Nanobody design against the probable nuclear hormone receptor HR3

The target was the probable nuclear hormone receptor HR3 from Bilateria, possibly a single domain of it. The site combined a short N-terminal helix, the loop following it and neighbouring surface from later in the chain.

Target sequence: MTQIEIIPCKVCGDKSSGVHYGVITCEGCKGFFRRSQSSVVNYQCPRNKQCVVDRVNRNRCQYCRLQKCLKLGMSRDGE

Starting nanobody: EVQLLESGGGEVQPGGSLRLSCAASGFTFSDYLMSWYRQAPGKQREWVSVIYSGGTTYYAESVKGRFTISRDNAKNTLYLQMSSLRAEDTAVYYCTSYDEKELRYNYRAAYWGQGTLVTVKP

Predicted starting complex, target first:
């Protein structure tokens, strides 16, 4: 296994697959961020914008997942 | 020269606590992610916890809720507070570091300490 697989995704803690958009992420967070940047999205948080984003809960709130991606430094400039 | 020097290992009874330290030198500590790994006799090396340069942490499921990783950038020191220790936590614990900014170019630049032994008595 490569060292990348040992280092968790910075966004959700799942197994990472590499550096994507400037941040160590899993394939799931890579794809999620790509989709969020390639179209007009209007994600809404169903709660208080403080949802837990981890491997188990990352799909429960797209708004909070995207905010965490951005806060942790994901950007197209990091390609 | 990069150096990682672990300390704080020892013998402890089940349910006890220990605090491990890792003194780092030879790199800009605040820019690096830091991790703990462990290896029990006869077993594969196991990831325990990570703390990123910005303070984000993750834990292996087997230690979540019992171990706390932290860092003191002013002292160039990584810590692992271990609580509620069990026999299966017996292992040599290793401090590791990895340049977050160099991951895009050379993800093999991880540095490893020599390890500190933790023994939880039966």

All statements about binding here rest on the scoring of predicted structures, with nothing measured. Numbering runs sequentially along each chain, without an antibody scheme. Each candidate was made from the best design so far, called the parent.

In the starting model, binder Trp47 and Val50 lay against target Pro8, while Tyr52 and Tyr58 of CDR2 hydrogen-bonded to the target backbone between Pro8 and Cys12. From CDR3, Glu100 formed a salt bridge with target Lys10, and Leu103 and Arg104 rested on target Ile24 and Val19, respectively.

The first candidate carried Leu33Ile in CDR1, where the leucine grazed target Ile7. Its predicted binding was about the same as the parent's, and it was not kept. Ile33 made no lasting contact, while binder Glu61 gained a salt bridge with target Arg55. The leucine's light touch probably contributed little in this pose.

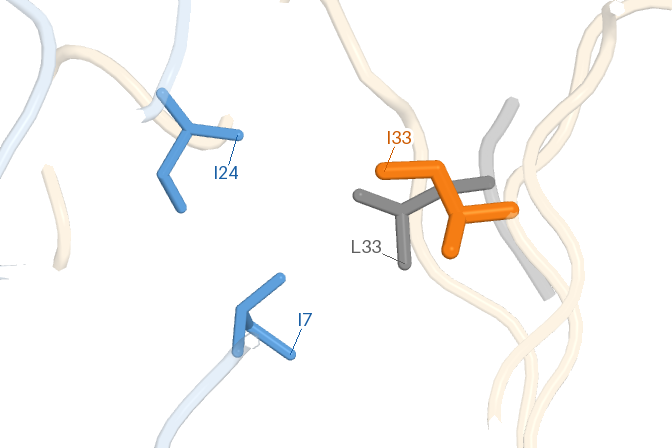
Leu33Ile near target Ile7 and Ile24, with the old side chain gray, the new one orange and target residues blue. Each close-up shows one of several predicted models, with close polar atoms joined by dashes; only those that persist from model to model count as bonds in the text.

Gly54Ser + Thr96Phe changed a CDR2 and a CDR3 residue, neither in regular contact with the target. This variant was predicted to bind worse, and the parent stayed. It could not be placed reliably on the target, so no contacts explained the loss.

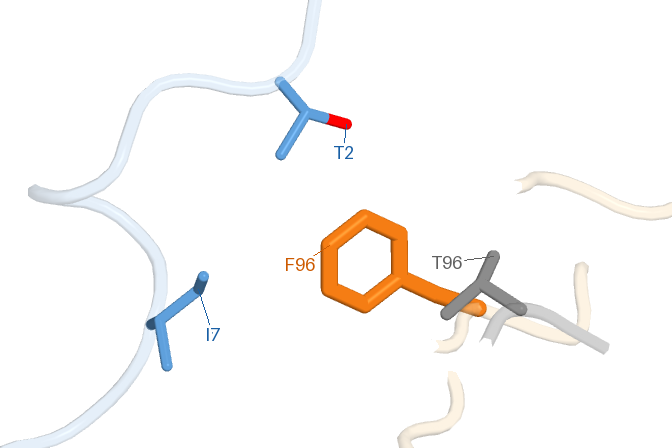
Thr96Phe with target Thr2 and Ile7.

In Asp31Asn + Thr56Glu + Asn106Ser, only the threonine had reached the target, brushing its Lys10 and Leu72. The candidate was expected to associate more readily and became the parent. Glu56 settled against target Leu72 in a shifted pose, while Asn31 and Ser106 stayed clear. Binder Tyr98 reached target Ile24 and binder Tyr105 hydrogen-bonded to target Ser16, although binder Arg104 lost its contacts. The longer glutamate may have helped by covering the leucine, but no substitution was isolated.

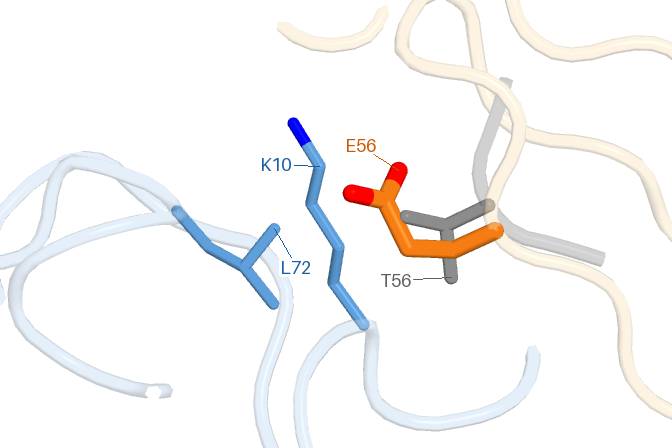
Thr56Glu beside target Lys10 and Leu72.

Thr96Phe was then tried alone, the threonine still lacking a target partner. With it in place, the target was engaged better in the model, and the substitution was kept. Phe96 lay against target Ile7. Binder Trp112 gained target Glu5, and binder Tyr105 traded target Ser16 for Val19. The ring likely reached a hydrophobic surface beyond the threonine's range, so the earlier loss may have reflected the different parent or the pairing with Ser54.

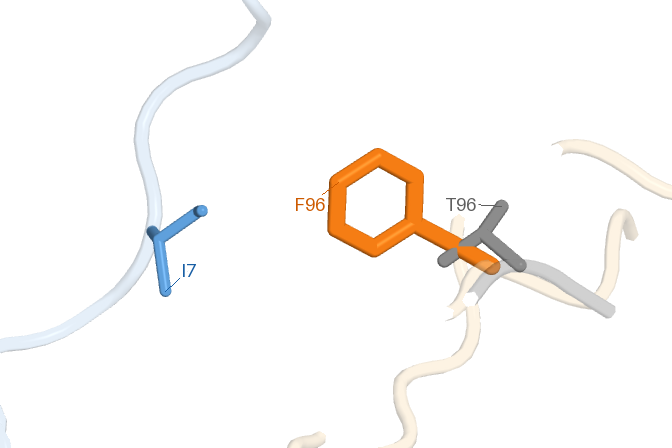
Thr96Phe next to target Ile7.

Tyr52Ile + Tyr98Phe replaced two tyrosines. The first had leaned on target Lys10 and hydrogen-bonded to the backbone there and at Pro8, while the second had covered target Ile4, Ile7 and Ile24. Predicted binding was far worse, and the pair was dropped. No dependable pose emerged. Isoleucine cannot replace the hydroxyl's hydrogen bonds, making position 52 the likelier cause, though this was not tested separately.

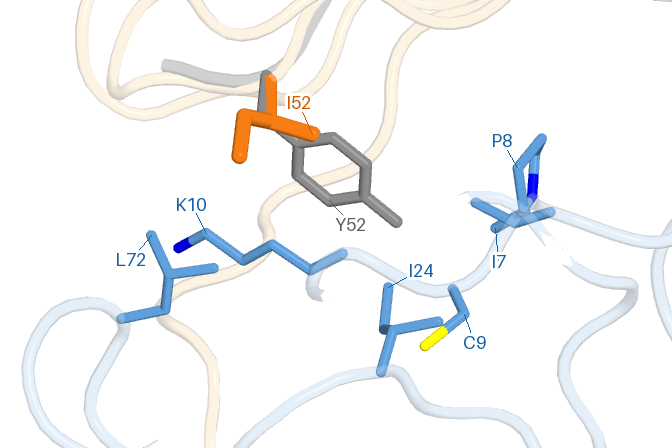
Tyr52Ile laid onto the parent's pose, among target Ile7, Pro8, Lys10 and Ile24.

Leu33Ile + Glu102Leu altered a leucine now resting on target Ile7 and a CDR3 glutamate that skimmed target Val19. The variant was computed to associate much less readily and was discarded. Its placement was uncertain. The earlier tolerance of Ile33 cast suspicion on Leu102, but position 33 had since made closer contact and could also have mattered.

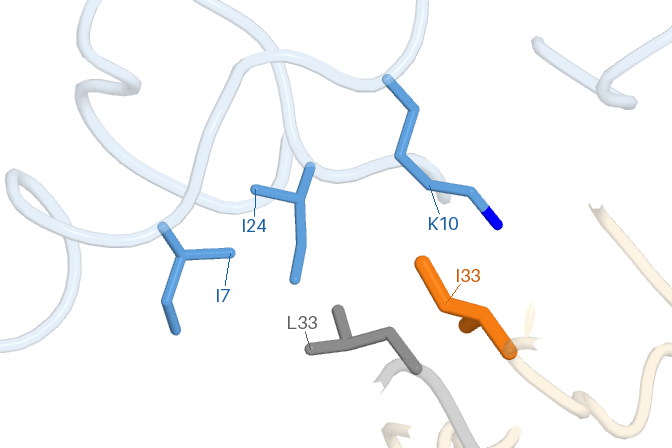
Leu33Ile with target Ile7, Lys10 and Ile24.

Next came Tyr52Ile + Tyr58Trp + Phe96Tyr. Binder Tyr52 had held the target loop and Phe96 had touched target Ile7. Binder Tyr58 had lain along target Lys10 to Gly13, hydrogen-bonding to that backbone and to target Lys68. Modelled engagement was far poorer, so the parent remained. No trustworthy pose was found. Ile52 had now appeared in two large losses, although a bulkier ring at 58 or a hydroxyl at 96 might also have fitted badly.

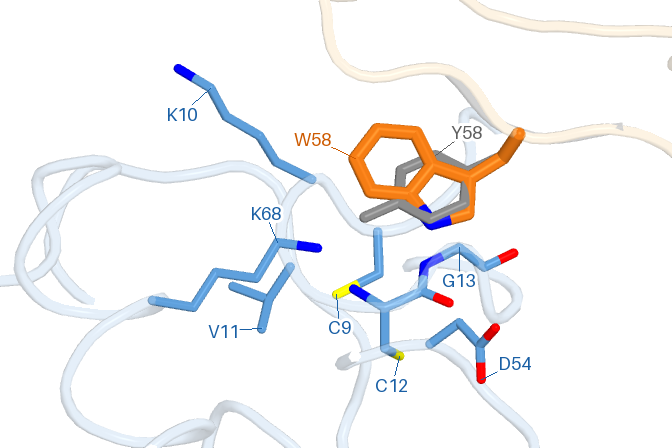
Tyr58Trp overlaid on the parent's pose, beside target Cys9 to Gly13, Asp54 and Lys68.

Asn31Asp + Glu56Asp + Glu102Gly reverted a CDR1 residue with no stable contact and changed the glutamates touching target Leu72 and, faintly, Val19. The interface was predicted to bind far worse, and the candidate was set aside. It gave no reliable structure. Aspartate keeps the charge but is a methylene shorter, which may have cost position 56 its reach, while glycine may have loosened CDR3.

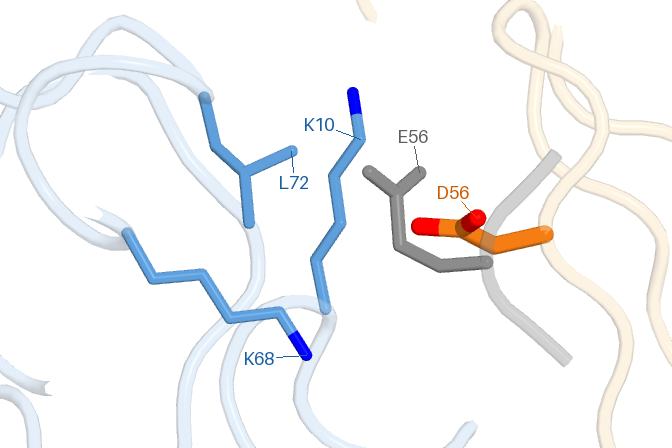
Glu56Asp near target Lys10, Lys68 and Leu72.

Glu56Thr + Tyr98Ile replaced the side chains lying on target Leu72 and on the target's Ile4, Ile7 and Ile24 patch. This candidate was expected to associate less readily and was not kept. Thr56 only grazed target Lys10 and Leu72, and Ile98 hardly reached target Ile7. As the pose moved, binder Tyr37 lost its hydrogen bond to the target Ile6 backbone, and binder Tyr105 left target Ile4 and Ile7. Both smaller side chains seemed to leave hydrophobic surface less well covered.

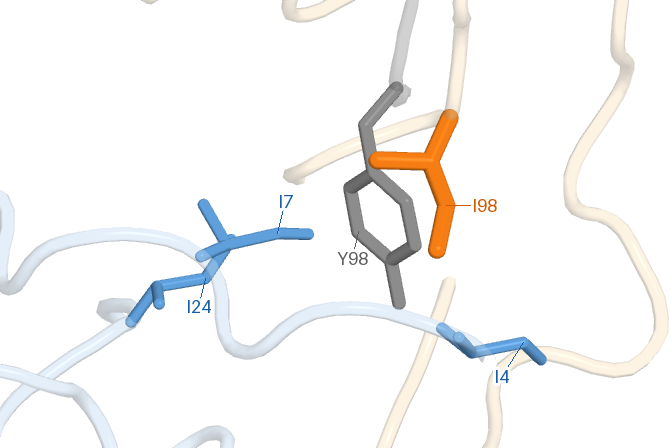
Tyr98Ile with target Ile4, Ile7 and Ile24.

Tyr98Ile alone took the ring off the same three target isoleucines. The target was engaged worse in the prediction, and the parent stood. Ile98 just brushed target Ile4. In the shifted pose, binder Leu103 gained target Val19 and Ile24, but binder Tyr37 and Tyr58 lost their hydrogen bonds to target Ile6 and Lys68, respectively. On this parent, the ring apparently helped to steady the pose.

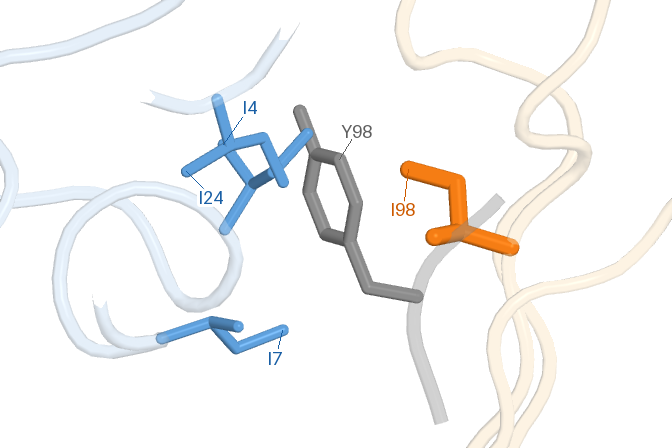
Tyr98Ile as a single substitution, near target Ile4, Ile7 and Ile24.

In Glu56Asp + Arg104Leu + Ser106Asn, the glutamate had rested on target Leu72, the arginine had no regular partner and the serine lightly met target Ile4. Computed binding fell sharply, and none was retained. The model offered no firm pose. Asp56 was shared with an earlier large loss, which suggested, without proving, that its shorter reach mattered.

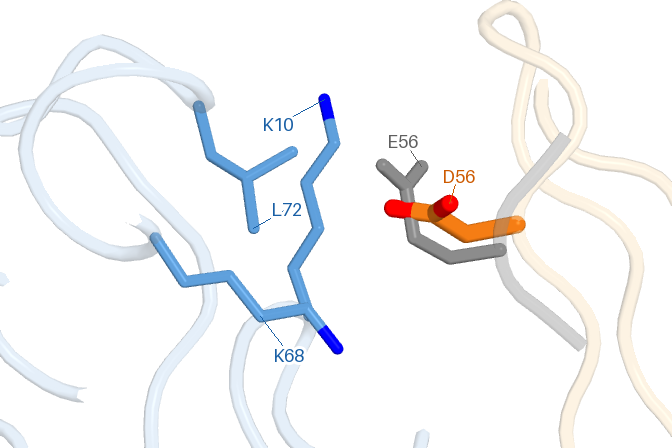
Glu56Asp alongside target Lys10, Lys68 and Leu72.

Glu56Phe + Tyr58Asp changed the CDR2 residues that met target Leu72 and the target's Lys10 to Gly13 loop. The variant was predicted to associate far less readily and was rejected. Its position on the target was unresolved. Aspartate offers neither tyrosine's broad ring nor its hydrogen-bond donor, a plausible cause, though Phe56 could have contributed.

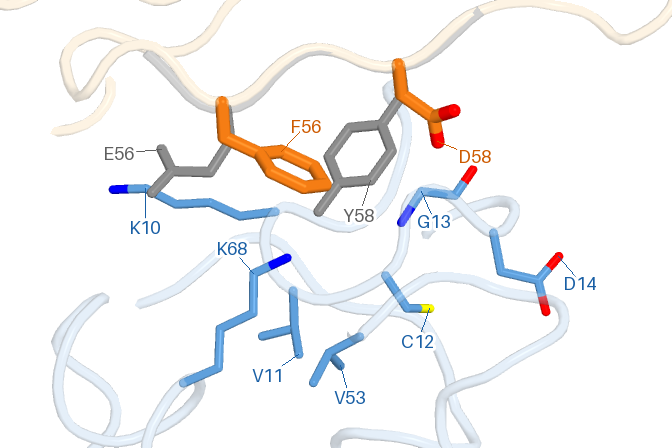
Tyr58Asp and Glu56Phe laid onto the parent's pose, with target Lys10 to Asp14, Val53 and Lys68.

Glu102Gly on its own removed a side chain that only skimmed target Val19. Modelled engagement was worse, leaving the parent unchanged. Gly102 made no stable contact, and the pose moved. Binder Arg108 gained target Val19, but binder Tyr37, Tyr98 and Tyr105 lost contacts with target Ile6, Ile7 and Ile4, respectively. Glycine probably acted through the shape or flexibility of CDR3.

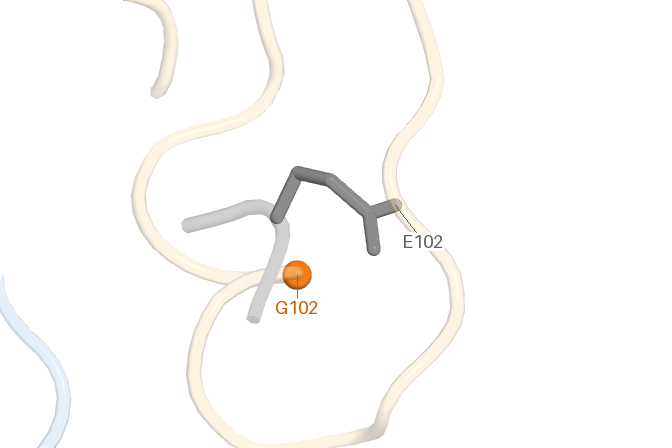
Glu102Gly, with no target residue near enough to be drawn.

Tyr98Ile + Glu102Gly combined the substitutions at the target's isoleucine patch and near its Val19. The interface was predicted to bind better, and this candidate became the parent. Ile98 sat against target Ile4 in a new pose. Binder Val50 moved from target Pro8 to Ile7, and binder Tyr52 gained target Ile7 and Ile24, although hydrogen bonds to the target backbone at Ile6 and Val11 were lost. Each substitution alone had hurt the same parent, so the benefit belonged to the pair. A smaller side chain and a more flexible loop may together have let CDR2 take over the patch.

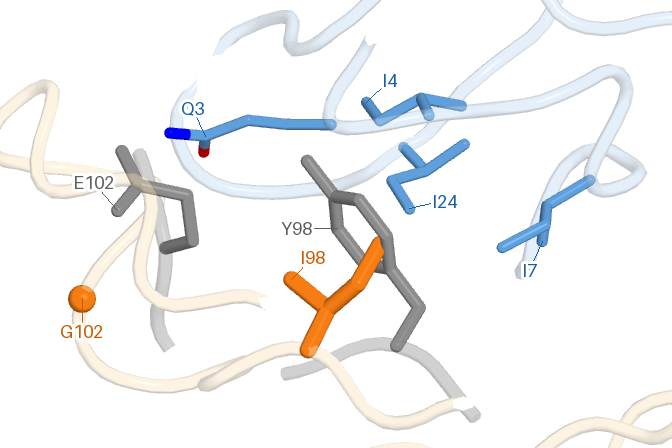
Tyr98Ile and Glu102Gly with target Gln3, Ile4, Ile7 and Ile24.

Arg108Leu replaced a CDR3 arginine in marginal contact with target Val19. The variant was expected to associate less readily and was dropped. Leu108 found target Ile4, but binder Tyr52 left target Ile24, and binder Arg104 lost hydrogen bonds to the target backbone at Tyr21 and Ser75. The added hydrophobic contact apparently did not repay those losses.

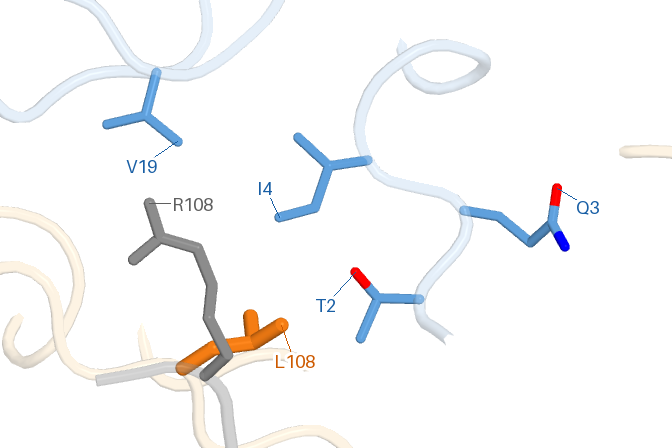
Arg108Leu near target Thr2, Gln3, Ile4 and Val19.

Gly54Ser + Ala110Asp altered CDR2 and CDR3 positions that had no persistent contact. With both in place, predicted engagement improved, and the pair was carried forward. Ser54 lightly met target Lys10 and Leu72, Asp110 stayed off the target, and binder Glu56 gained a salt bridge with target Lys68. That bridge may explain the gain, but neither substitution could be credited alone, and Ser54 had accompanied a loss on the starting design.

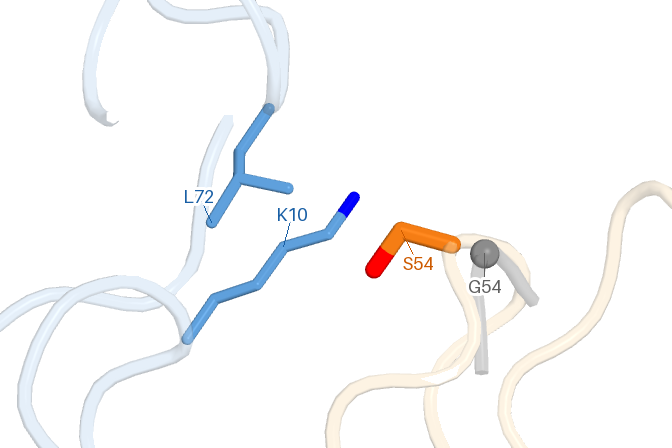
Gly54Ser beside target Lys10 and Leu72.

Ser53Arg + Leu103Thr changed a serine that grazed target Lys10 and a leucine seated on target Val19 and Ile24. Computed binding was far worse, and the parent was retained. No credible pose resulted. Arginine may have been repelled by the lysine, and the small, polar threonine would likely cover the hydrophobic pair poorly, but the effects were not separated.

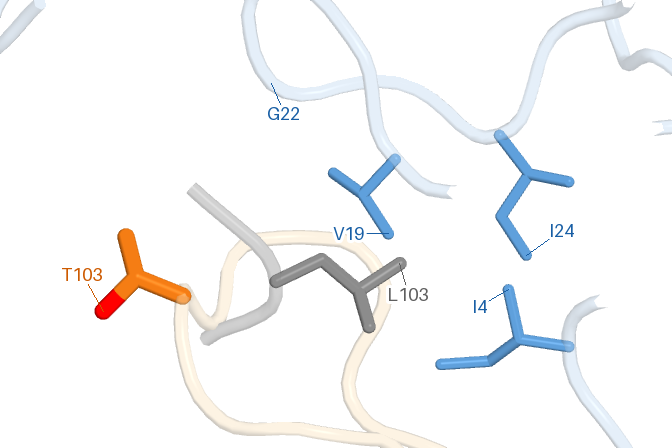
Leu103Thr overlaid on the parent's pose, with target Ile4, Val19, Gly22 and Ile24.

The best design overall carried Asp31Asn + Gly54Ser + Thr56Glu + Thr96Phe + Tyr98Ile + Glu102Gly + Asn106Ser + Ala110Asp. It was predicted to bind far better than the starting nanobody, through a confidently modelled interface.

Final sequence: EVQLLESGGGEVQPGGSLRLSCAASGFTFSNYLMSWYRQAPGKQREWVSVIYSSGETYYAESVKGRFTISRDNAKNTLYLQMSSLRAEDTAVYYCFSIDEKGLRYSYRADYWGQGTLVTVKP

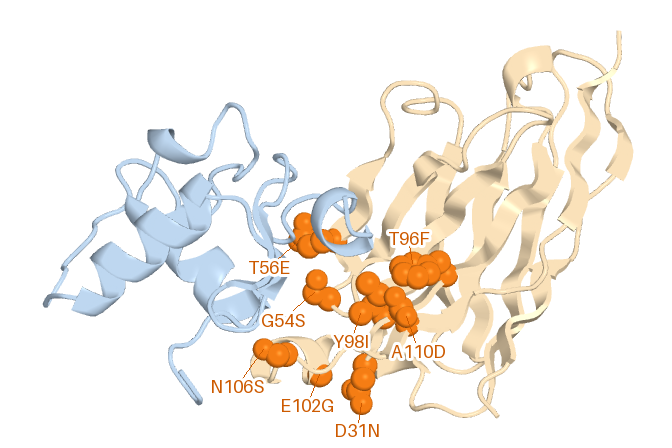
The whole final complex, with the target pale blue, the binder pale orange and side chains that differ from the start as orange spheres.

The predictions favored a binder with tyrosines at 52 and 58, able both to lie against the target's Pro8 to Gly13 loop and to hydrogen-bond to its backbone. They also favored hydrophobic cover, with binder Trp47, Val50 and Phe96 over target Ile6 to Pro8, and binder Leu103 on target Val19 and Ile24. Binder glutamates at 56 and 100 paired with target Lys68 and Lys10, respectively. Binder Arg104 held the target backbone at Tyr21, Gly73, Ser75 and Asp77, and framework Tyr37 and Trp112 met target Gln3.

The models disfavored candidates that replaced either CDR2 tyrosine, shortened Glu56, or combined arginine at 53 with threonine at 103, although that evidence came from grouped substitutions. Leucine at binder position 108 was disfavored on its own. Isoleucine at 98 and glycine at 102 were favored only together, so neither should be carried into another design without considering the other.